# Side-chain replacements in a minibinder for a RimI-like enzyme

The surface covered by this binder consists of the end of a helix, the glycine-containing loop that follows it, and neighbouring loop residues from much later in the chain. It offers exposed backbone, acidic and amide side chains, and a few hydrophobic spots. It belongs to a bacterial ribosomal protein S18 acetylase RimI-like enzyme.

Target sequence: METLRELLIEDYEQCMELWGNTEGMALSDADSKESIYRYLVRNPGMSFVATEGDRVIGTILCGHDGRRGYIYHVAVDTAYRGRAIGQKLAKAGLDKLREEGIAKCHIMVIEENEIGNYFWAKSGWSRRDGILLYSSNT

Starting binder, 93 residues: MTREELVAELLRLSRRLAELLKEENPPAWYQFRGQHRLVREAAEAGGVPLERVRGYRGTLIAYLRENGDKIRNPEIRRLLREVEEVLRELERV

Modelled complex:
Amino acid sequence: METLRELLIEDYEQCMELWGNTEGMALSDADSKESIYRYLVRNPGMSFVATEGDRVIGTILCGHDGRRGYIYHVAVDTAYRGRAIGQKLAKAGLDKLREEGIAKCHIMVIEENEIGNYFWAKSGWSRRDGILLYSSNT
Amino acid sequence: MTREELVAELLRLSRRLAELLKEENPPAWYQFRGQHRLVREAAEAGGVPLERVRGYRGTLIAYLRENGDKIRNPEIRRLLREVEEVLRELERV
Repeated sequence: METLRELLIEDYEQCMELWGNTEGMALSDADSKESIYRYLVRNPGMSFVATEGDRVIGTILCGHDGRRGYIYHVAVDTAYRGRAIGQKLAKAGLDKLREEGIAKCHIMVIEENEIGNYFWAKSGWSRRDGILLYSSNT
Repeated sequence: MTREELVAELLRLSRRLAELLKEENPPAWYQFRGQHRLVREAAEAGGVPLERVRGYRGTLIAYLRENGDKIRNPEIRRLLREVEEVLRELERV
């Protein structure tokens, strides 16, 4: 039986193992231990892991910029899929955003990630068409 | 090359790629280390299924979208091209 709890920097190595094995996920310098720590400090209590015993089997990174919430790296160990763990993680993140007064949350999903896109649509999230995401290095 | 030879080549290339990424992009190293392990385990279990090949290719595509403009080591670019070619050939055999 899985338990949800706050994601802590001590979970970093297990999270990286899970994320590294998750299809449709891209990792970068934003996912260094220092970068994740900074993210958690900026968004305290908003990110979660799902655990079975001491093993991390699911994650969500959640935060906001004062206007909108953003979630990243929603991942569930393939051996534990089909148990609504991803939905529980998303709910935990949304509940925290609501407590912070943030009424809307976004997630970006790689177009070719069929599993991820199906999950979000099935979970009742609305796909937004006609918007392009532009990026620049700083 | 036979399917077995292509799998051996993929494992050789992916090990070298992971070694270089550990220095240049440690988070991406986790992804390619994970893909190397999954291919190796499948090969040891009797063969690398098409689903495994496609999963590896998905990781390569995701890496390039996020990191491609920041690759500094030209050997990494060369290895990525070689890995992609091997993956494409594996989809055909």

Every structure and binding outcome here is computed, and none comes from a measurement.

At the start, binder helix 2 lies along the target from Met16 to Asp31. Helix 3 meets the target loop from Ala26 to Asp29 and reaches Glu112 and Asn137. Each variant makes one replacement in the working design, meaning the best design so far, and is compared with it.

## Gln31→Asn

Binder Gln31, on helix 2, hydrogen-bonds to the backbone of target Met25 and Leu27 and rests against Ala26 and Leu27. What happens when asparagine shortens this side chain by one carbon?

Prediction: The variant is a better predicted binder and becomes the working design. Asn31 keeps the backbone hydrogen bonds and the Leu27 contact but leaves Ala26, while binder Ala62 gains contact with target Gly24. The shorter amide may let the binder settle more snugly against the loop.

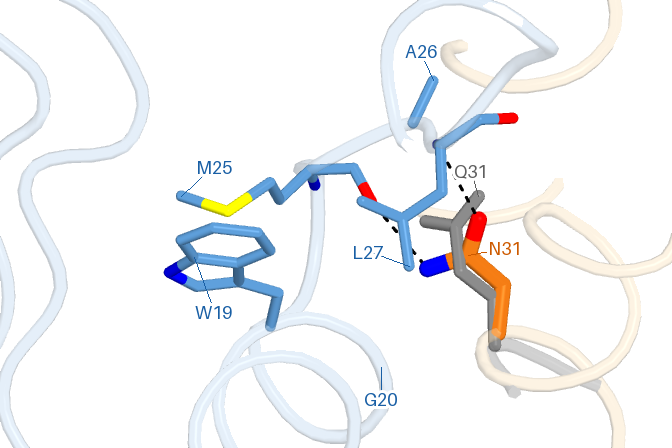
Gln31→Asn, with the old side chain in gray, the new one in orange, and target Trp19, Gly20, Met25, Ala26 and Leu27 in blue. In every panel, a dashed line is a polar contact in that particular model; the description keeps to bonds found in a majority of the models.

## Arg65→Leu

On helix 3, binder Arg65 forms a salt bridge with target Glu112. How does the design fare with an uncharged leucine here?

Prediction: The predicted effect is positive, and Leu65 is carried forward. The salt bridge gives way to a hydrophobic contact with target Ile110. One possible reason is that the long, charged arginine costs more to immobilize and strip of water than its ion pair returns. This comparison alone cannot separate removing arginine from adding leucine.

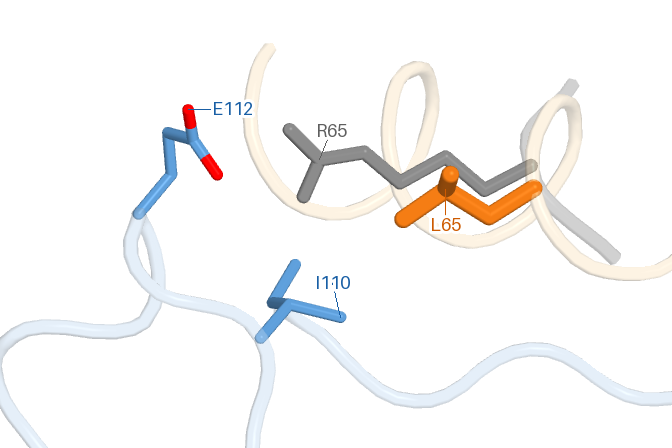
Arg65→Leu beside target Ile110 and Glu112.

## Gly58→Val

Binder Gly58, also on helix 3, only grazes target Gly24 and Ile110. What follows from giving it the branched side chain of valine?

Prediction: Predicted binding improves, so Val58 joins the working design. It nestles against target Gly24, Ile110, Glu112 and Asn113. Binder Thr59 also gains a hydrogen bond to the Gly24 backbone, and binder Ile61 meets Ile110. A side chain here probably fills space that glycine leaves empty, and replacing a flexible glycine may also steady the helix.

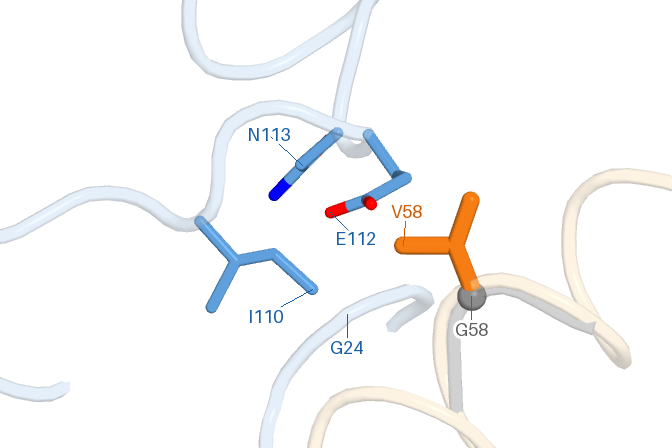
Gly58→Val with target Gly24, Ile110, Glu112 and Asn113.

## Asn31→His

Binder Asn31 hydrogen-bonds from helix 2 to the backbone of target Met25 and Leu27, and also leans on Leu27. How does a histidine ring compare?

Prediction: This is a poorer predicted binder, and Asn31 stays. His31 bonds to the backbone of target Gly20 and Met25 and touches these residues along with Ala26 and Leu27, but the Leu27 hydrogen bond is gone. Binder Val58 loses target Gly24 and Ile110, and binder Thr59 loses its bond to Gly24. Like glutamine, histidine may be too large for the best fit against this loop, even though it touches more of it.

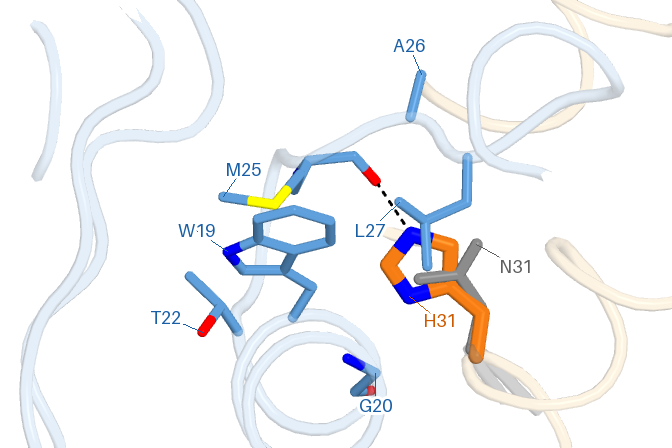
Asn31→His among target Trp19, Gly20, Thr22, Met25, Ala26 and Leu27.

## Asn25→Met

Asn25 sits in a binder loop, in marginal contact with target Leu27, Ser28 and Asp29. What does a longer, nonpolar methionine do here?

Prediction: Predicted binding is about the same, and the replacement is not kept. The methionine and binder Asn67 now lie against target Ser28, and binder Pro27 trades target Leu27 for Ser32. Binder Val58 parts from target Gly24 and Ile110. These gains and losses may cancel.

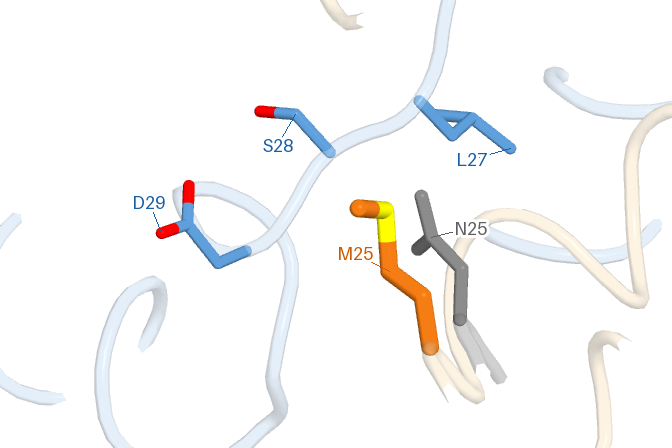
Asn25→Met near target Leu27, Ser28 and Asp29.

## Arg37→His

From helix 2, binder Arg37 makes a hydrogen bond to target Asn21. What is the effect of the shorter histidine?

Prediction: The predicted effect is neutral, so Arg37 remains. His37 has no lasting contact with the target. The original hydrogen bond seems to add little, perhaps because water can satisfy the same groups.

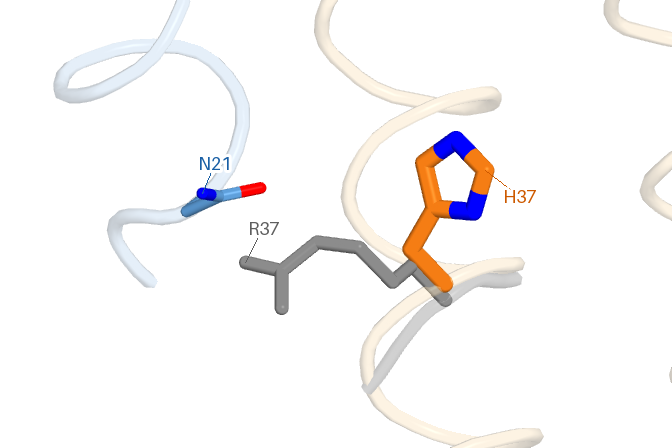
Arg37→His and target Asn21.

## Arg33→Tyr

Binder Arg33, on helix 2, pairs its positive charge with target Glu17. How does an aromatic tyrosine perform in its place?

Prediction: Little changes in predicted binding, and the working design keeps Arg33. Tyr33 finds no consistent partner, while binder Gln35 gains a hydrogen bond to the backbone of target Gly20. The salt bridge may be worth little, or the new bond may compensate for it.

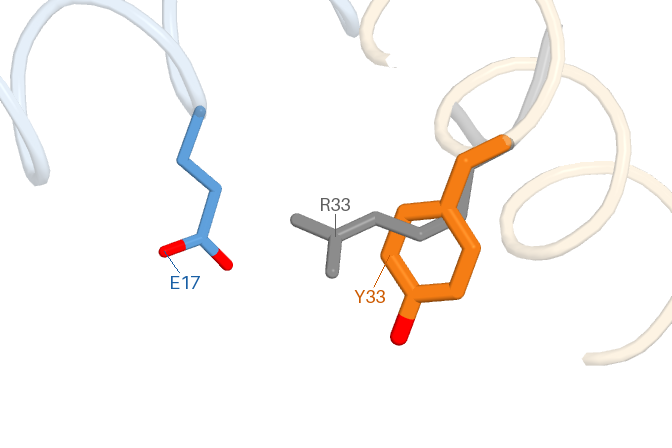
Arg33→Tyr opposite target Glu17.

## Glu19→Arg

Binder Glu19 lies on helix 1 and has no persistent contact with the target. Does reversing its charge with arginine matter?

Prediction: The variant is an equivalent predicted binder and is set aside. Arg19 does not engage the target either, which probably explains the indifference to charge.

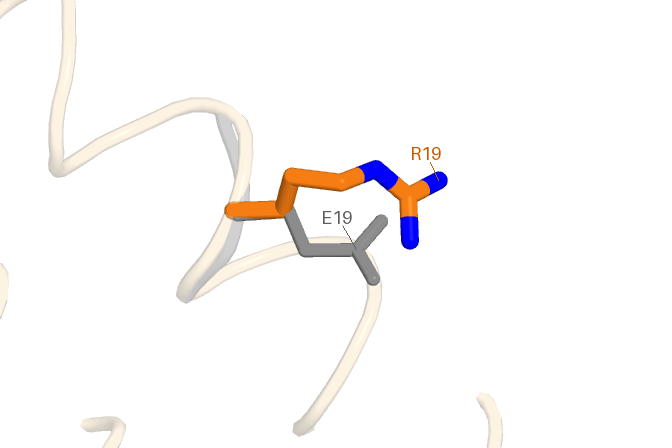
Glu19→Arg, with no target residue close enough to be drawn.

## Asp69→Ser

On helix 3, binder Asp69 hydrogen-bonds to target Asn137. What happens when serine puts a small hydroxyl in place of the carboxylate?

Prediction: Predicted binding holds level, and Asp69 is retained. Ser69 also hydrogen-bonds to Asn137. A neutral amide can pair with either group, so the negative charge appears unnecessary.

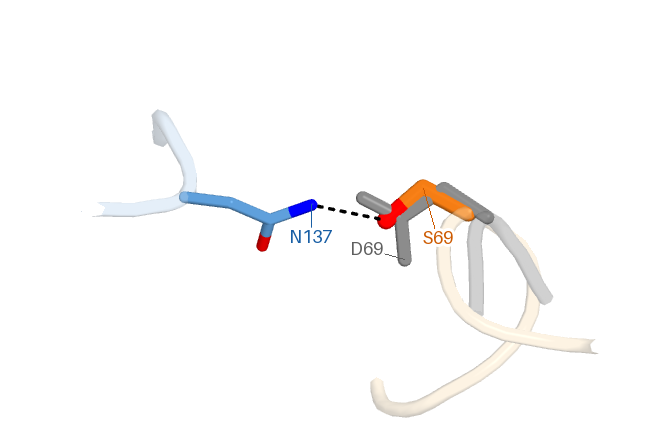
Asp69→Ser next to target Asn137.

## Val58→Asn

Binder Val58, on helix 3, fits against target Gly24, Ile110, Glu112 and Asn113. How does asparagine, similar in size but polar, compare?

Prediction: The two are predicted to bind about equally, and Val58 stays. Asn58 touches target Glu112 and hydrogen-bonds to its backbone, while target Ile110 now meets binder Ala62 instead of Leu65. The earlier gain over glycine may therefore come from having a side chain that reaches the Glu112 region, whether polar or not.

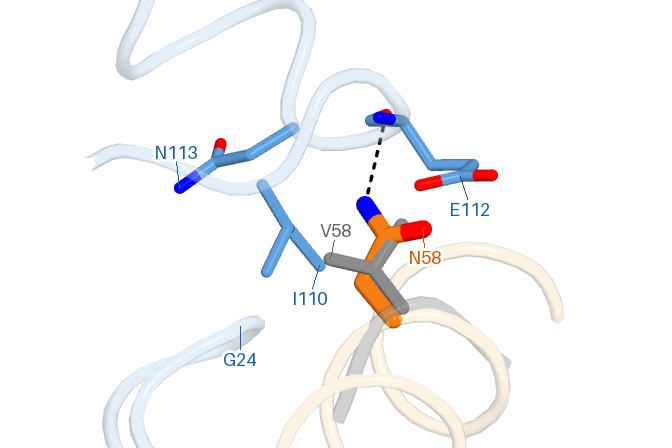
Val58→Asn with target Gly24, Ile110, Glu112 and Asn113.

## Leu65→Gln

Binder Leu65 reaches from helix 3 to target Ile110. What does a polar, uncharged glutamine change?

Prediction: There is no clear predicted effect, so Leu65 remains. Gln65 makes no stable target contact, and binder Val58 also loses Ile110. Since glutamine matches leucine without touching Ile110, the earlier improvement probably owes more to removing arginine than to hydrophobic packing.

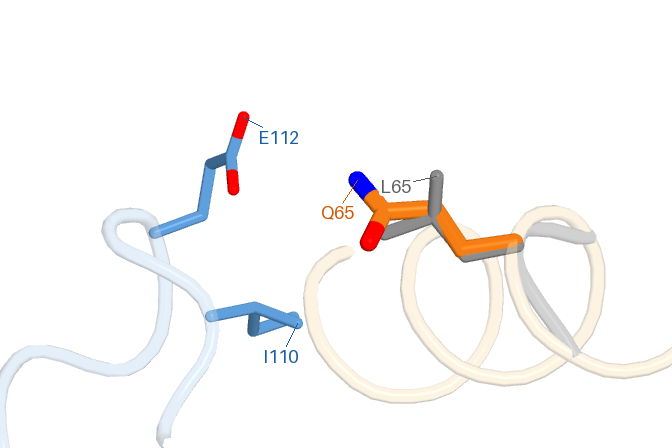
Leu65→Gln alongside target Ile110 and Glu112.

## Asp69→Asn

Binder Asp69 still has its hydrogen bond from helix 3 to target Asn137. How does asparagine, its neutral counterpart, fare?

Prediction: This is a comparable predicted binder, and the working design is unchanged. Asn69 only brushes Asn137. Together with the serine variant, this suggests that neither the charge nor the hydrogen bond contributes much.

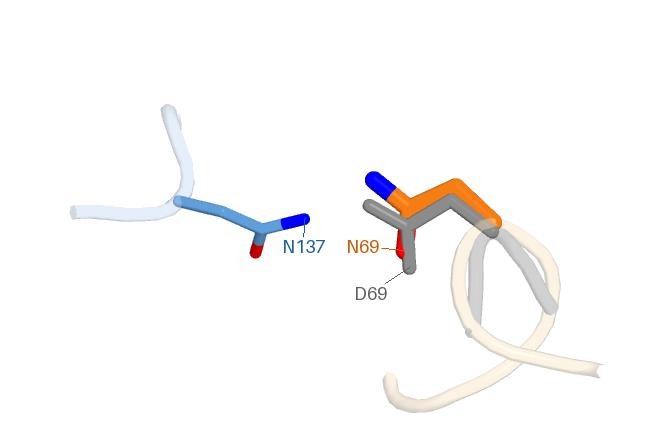
Asp69→Asn and target Asn137.

## Lys70→Thr

In the working design, binder Lys70 on helix 3 lies against target Asn137. What comes of replacing it with a short, branched threonine?

Prediction: Binding is predicted to stay much the same, and Lys70 is kept. Thr70 hardly reaches Asn137, and binder Val58 loses contact with target Gly24 and Ile110. The length and charge of lysine seem dispensable here.

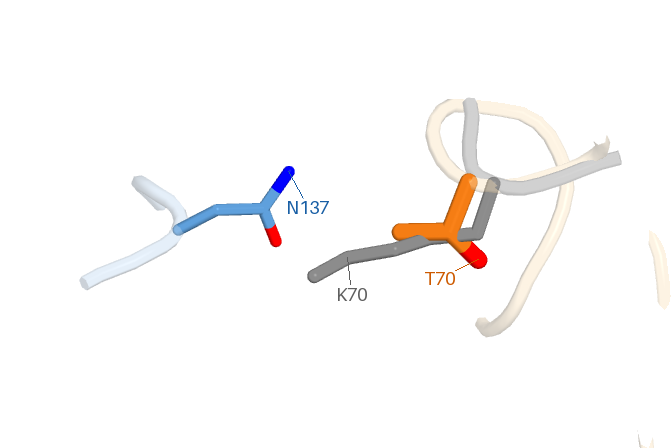
Lys70→Thr near target Asn137.

## Arg33→Leu

Binder Arg33 links helix 2 to target Glu17 through a salt bridge. What happens with leucine, which is nonpolar and favors helices?

Prediction: The predicted effect is neutral, and the replacement is dropped. Leu33 makes no sustained contact, and binder Gln35 again bonds to the backbone of target Gly20. Leucine and tyrosine give the same pattern, so that bond probably follows from the absence of arginine.

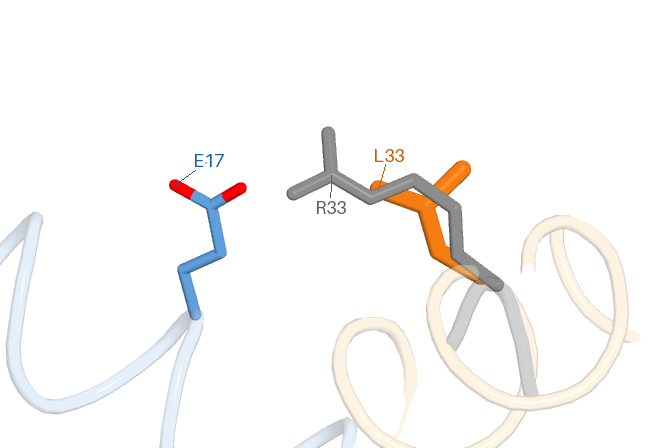
Arg33→Leu opposite target Glu17.

## Gly34→Ile

Binder Gly34, on helix 2, makes only glancing contact with target Gly20 and Asn21. What does adding an isoleucine side chain do?

Prediction: The predicted effect is negative, so Gly34 stays. Ile34 presses against Gly20 and Asn21, but binder Arg37 loses its hydrogen bond to Asn21, and binder Leu38 loses its contact there. Binder Val58 shifts from target Gly24 to Glu23. Glycine likely lets helix 2 approach the end of the target helix closely, whereas isoleucine acts as a wedge that disturbs the wider fit.

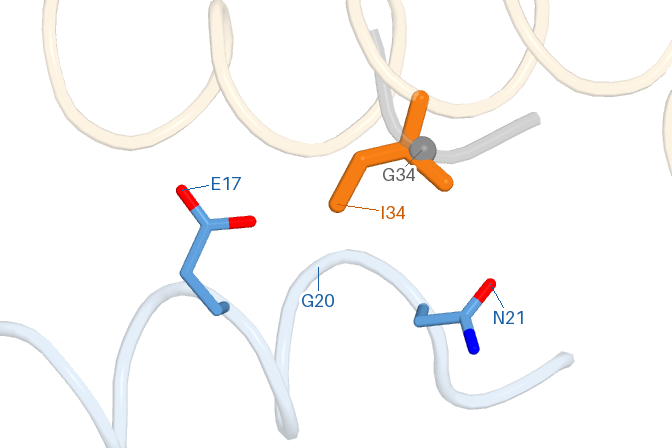
Gly34→Ile facing target Glu17, Gly20 and Asn21.

## Lys70→Tyr

Binder Lys70 touches target Asn137 from helix 3. How does tyrosine, with its ring and hydroxyl, compare?

Prediction: Predicted binding is essentially unchanged, and Lys70 remains. Tyr70 keeps the Asn137 contact and adds a hydrogen bond to it. Binder Pro27 gains contact with target Ser32, as does binder Asn67 with target Ser28. The contacts do not explain why these additions bring no benefit.

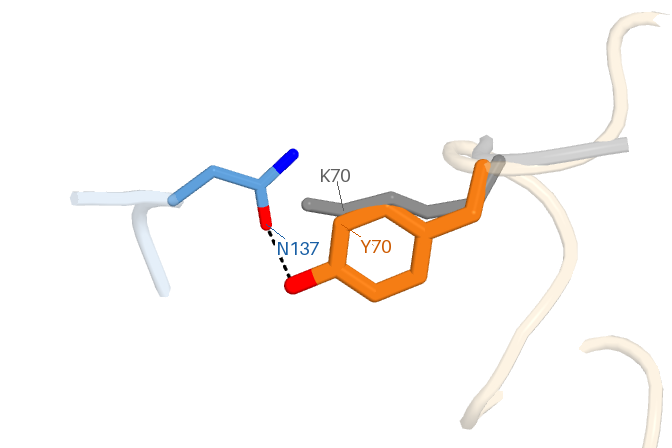
Lys70→Tyr beside target Asn137.

## Gly55→Ser

Binder Gly55, on helix 3, skims target Glu23. What is the effect of a small, polar serine?

Prediction: The variant is a similar predicted binder and is not adopted. Ser55 still scarcely meets Glu23, so it probably adds little to the interface. Binder Val58 loses target Gly24 and Ile110, at no evident cost.

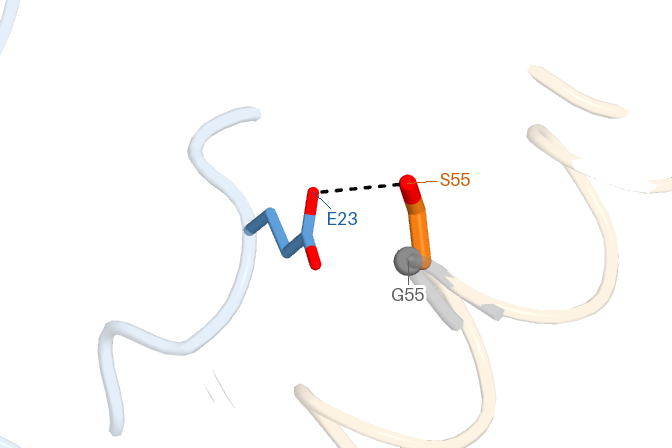
Gly55→Ser near target Glu23.

## The design with Gln31→Asn, Gly58→Val and Arg65→Leu

The best design overall carries these three replacements. It is a far better predicted binder than the starting design, and its interface is modelled with confidence.

Final sequence: MTREELVAELLRLSRRLAELLKEENPPAWYNFRGQHRLVREAAEAGGVPLERVRGYRVTLIAYLLENGDKIRNPEIRRLLREVEEVLRELERV

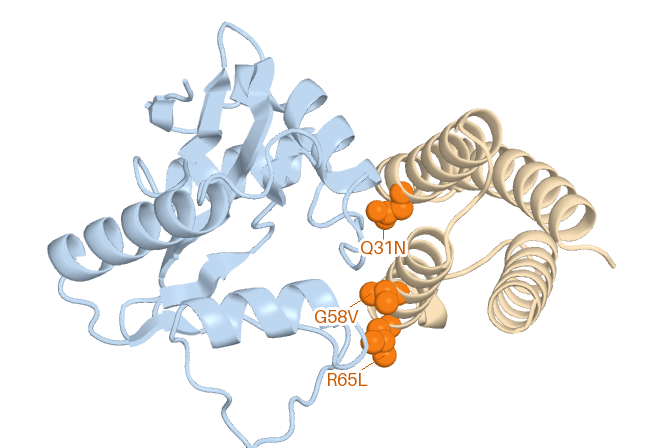
The final complex, with the target in pale blue, the binder in pale orange, and binder Asn31, Val58 and Leu65 as orange spheres.

## What this target wants from a binder

The predictions favor a close fit of helices 2 and 3 against the target loop from Gly24 to Ser28. Binder Asn31, Thr59 and Asn67 hydrogen-bond to its backbone and Glu66 to Ser28. Binder Pro27 and Ala62 rest against the loop, and Tyr30 covers target Met16 and Glu17 nearby. Of these positions only 31 is varied, so the importance of the others is inferred from their contacts.

On helix 2, the predictions favor compact residues at the closest points: asparagine over glutamine or histidine at position 31, and glycine over isoleucine at 34. On helix 3, they favor a side chain at 58 that reaches target Glu112, either valine or asparagine, and an uncharged residue at 65, either leucine or glutamine. Binder positions 19, 25, 33, 37, 55, 69 and 70 tolerate the replacements tried, even where a salt bridge or hydrogen bond disappears.

For predicted binding, the things to avoid are bulk at binder positions 31 and 34, glycine at 58 and arginine at 65.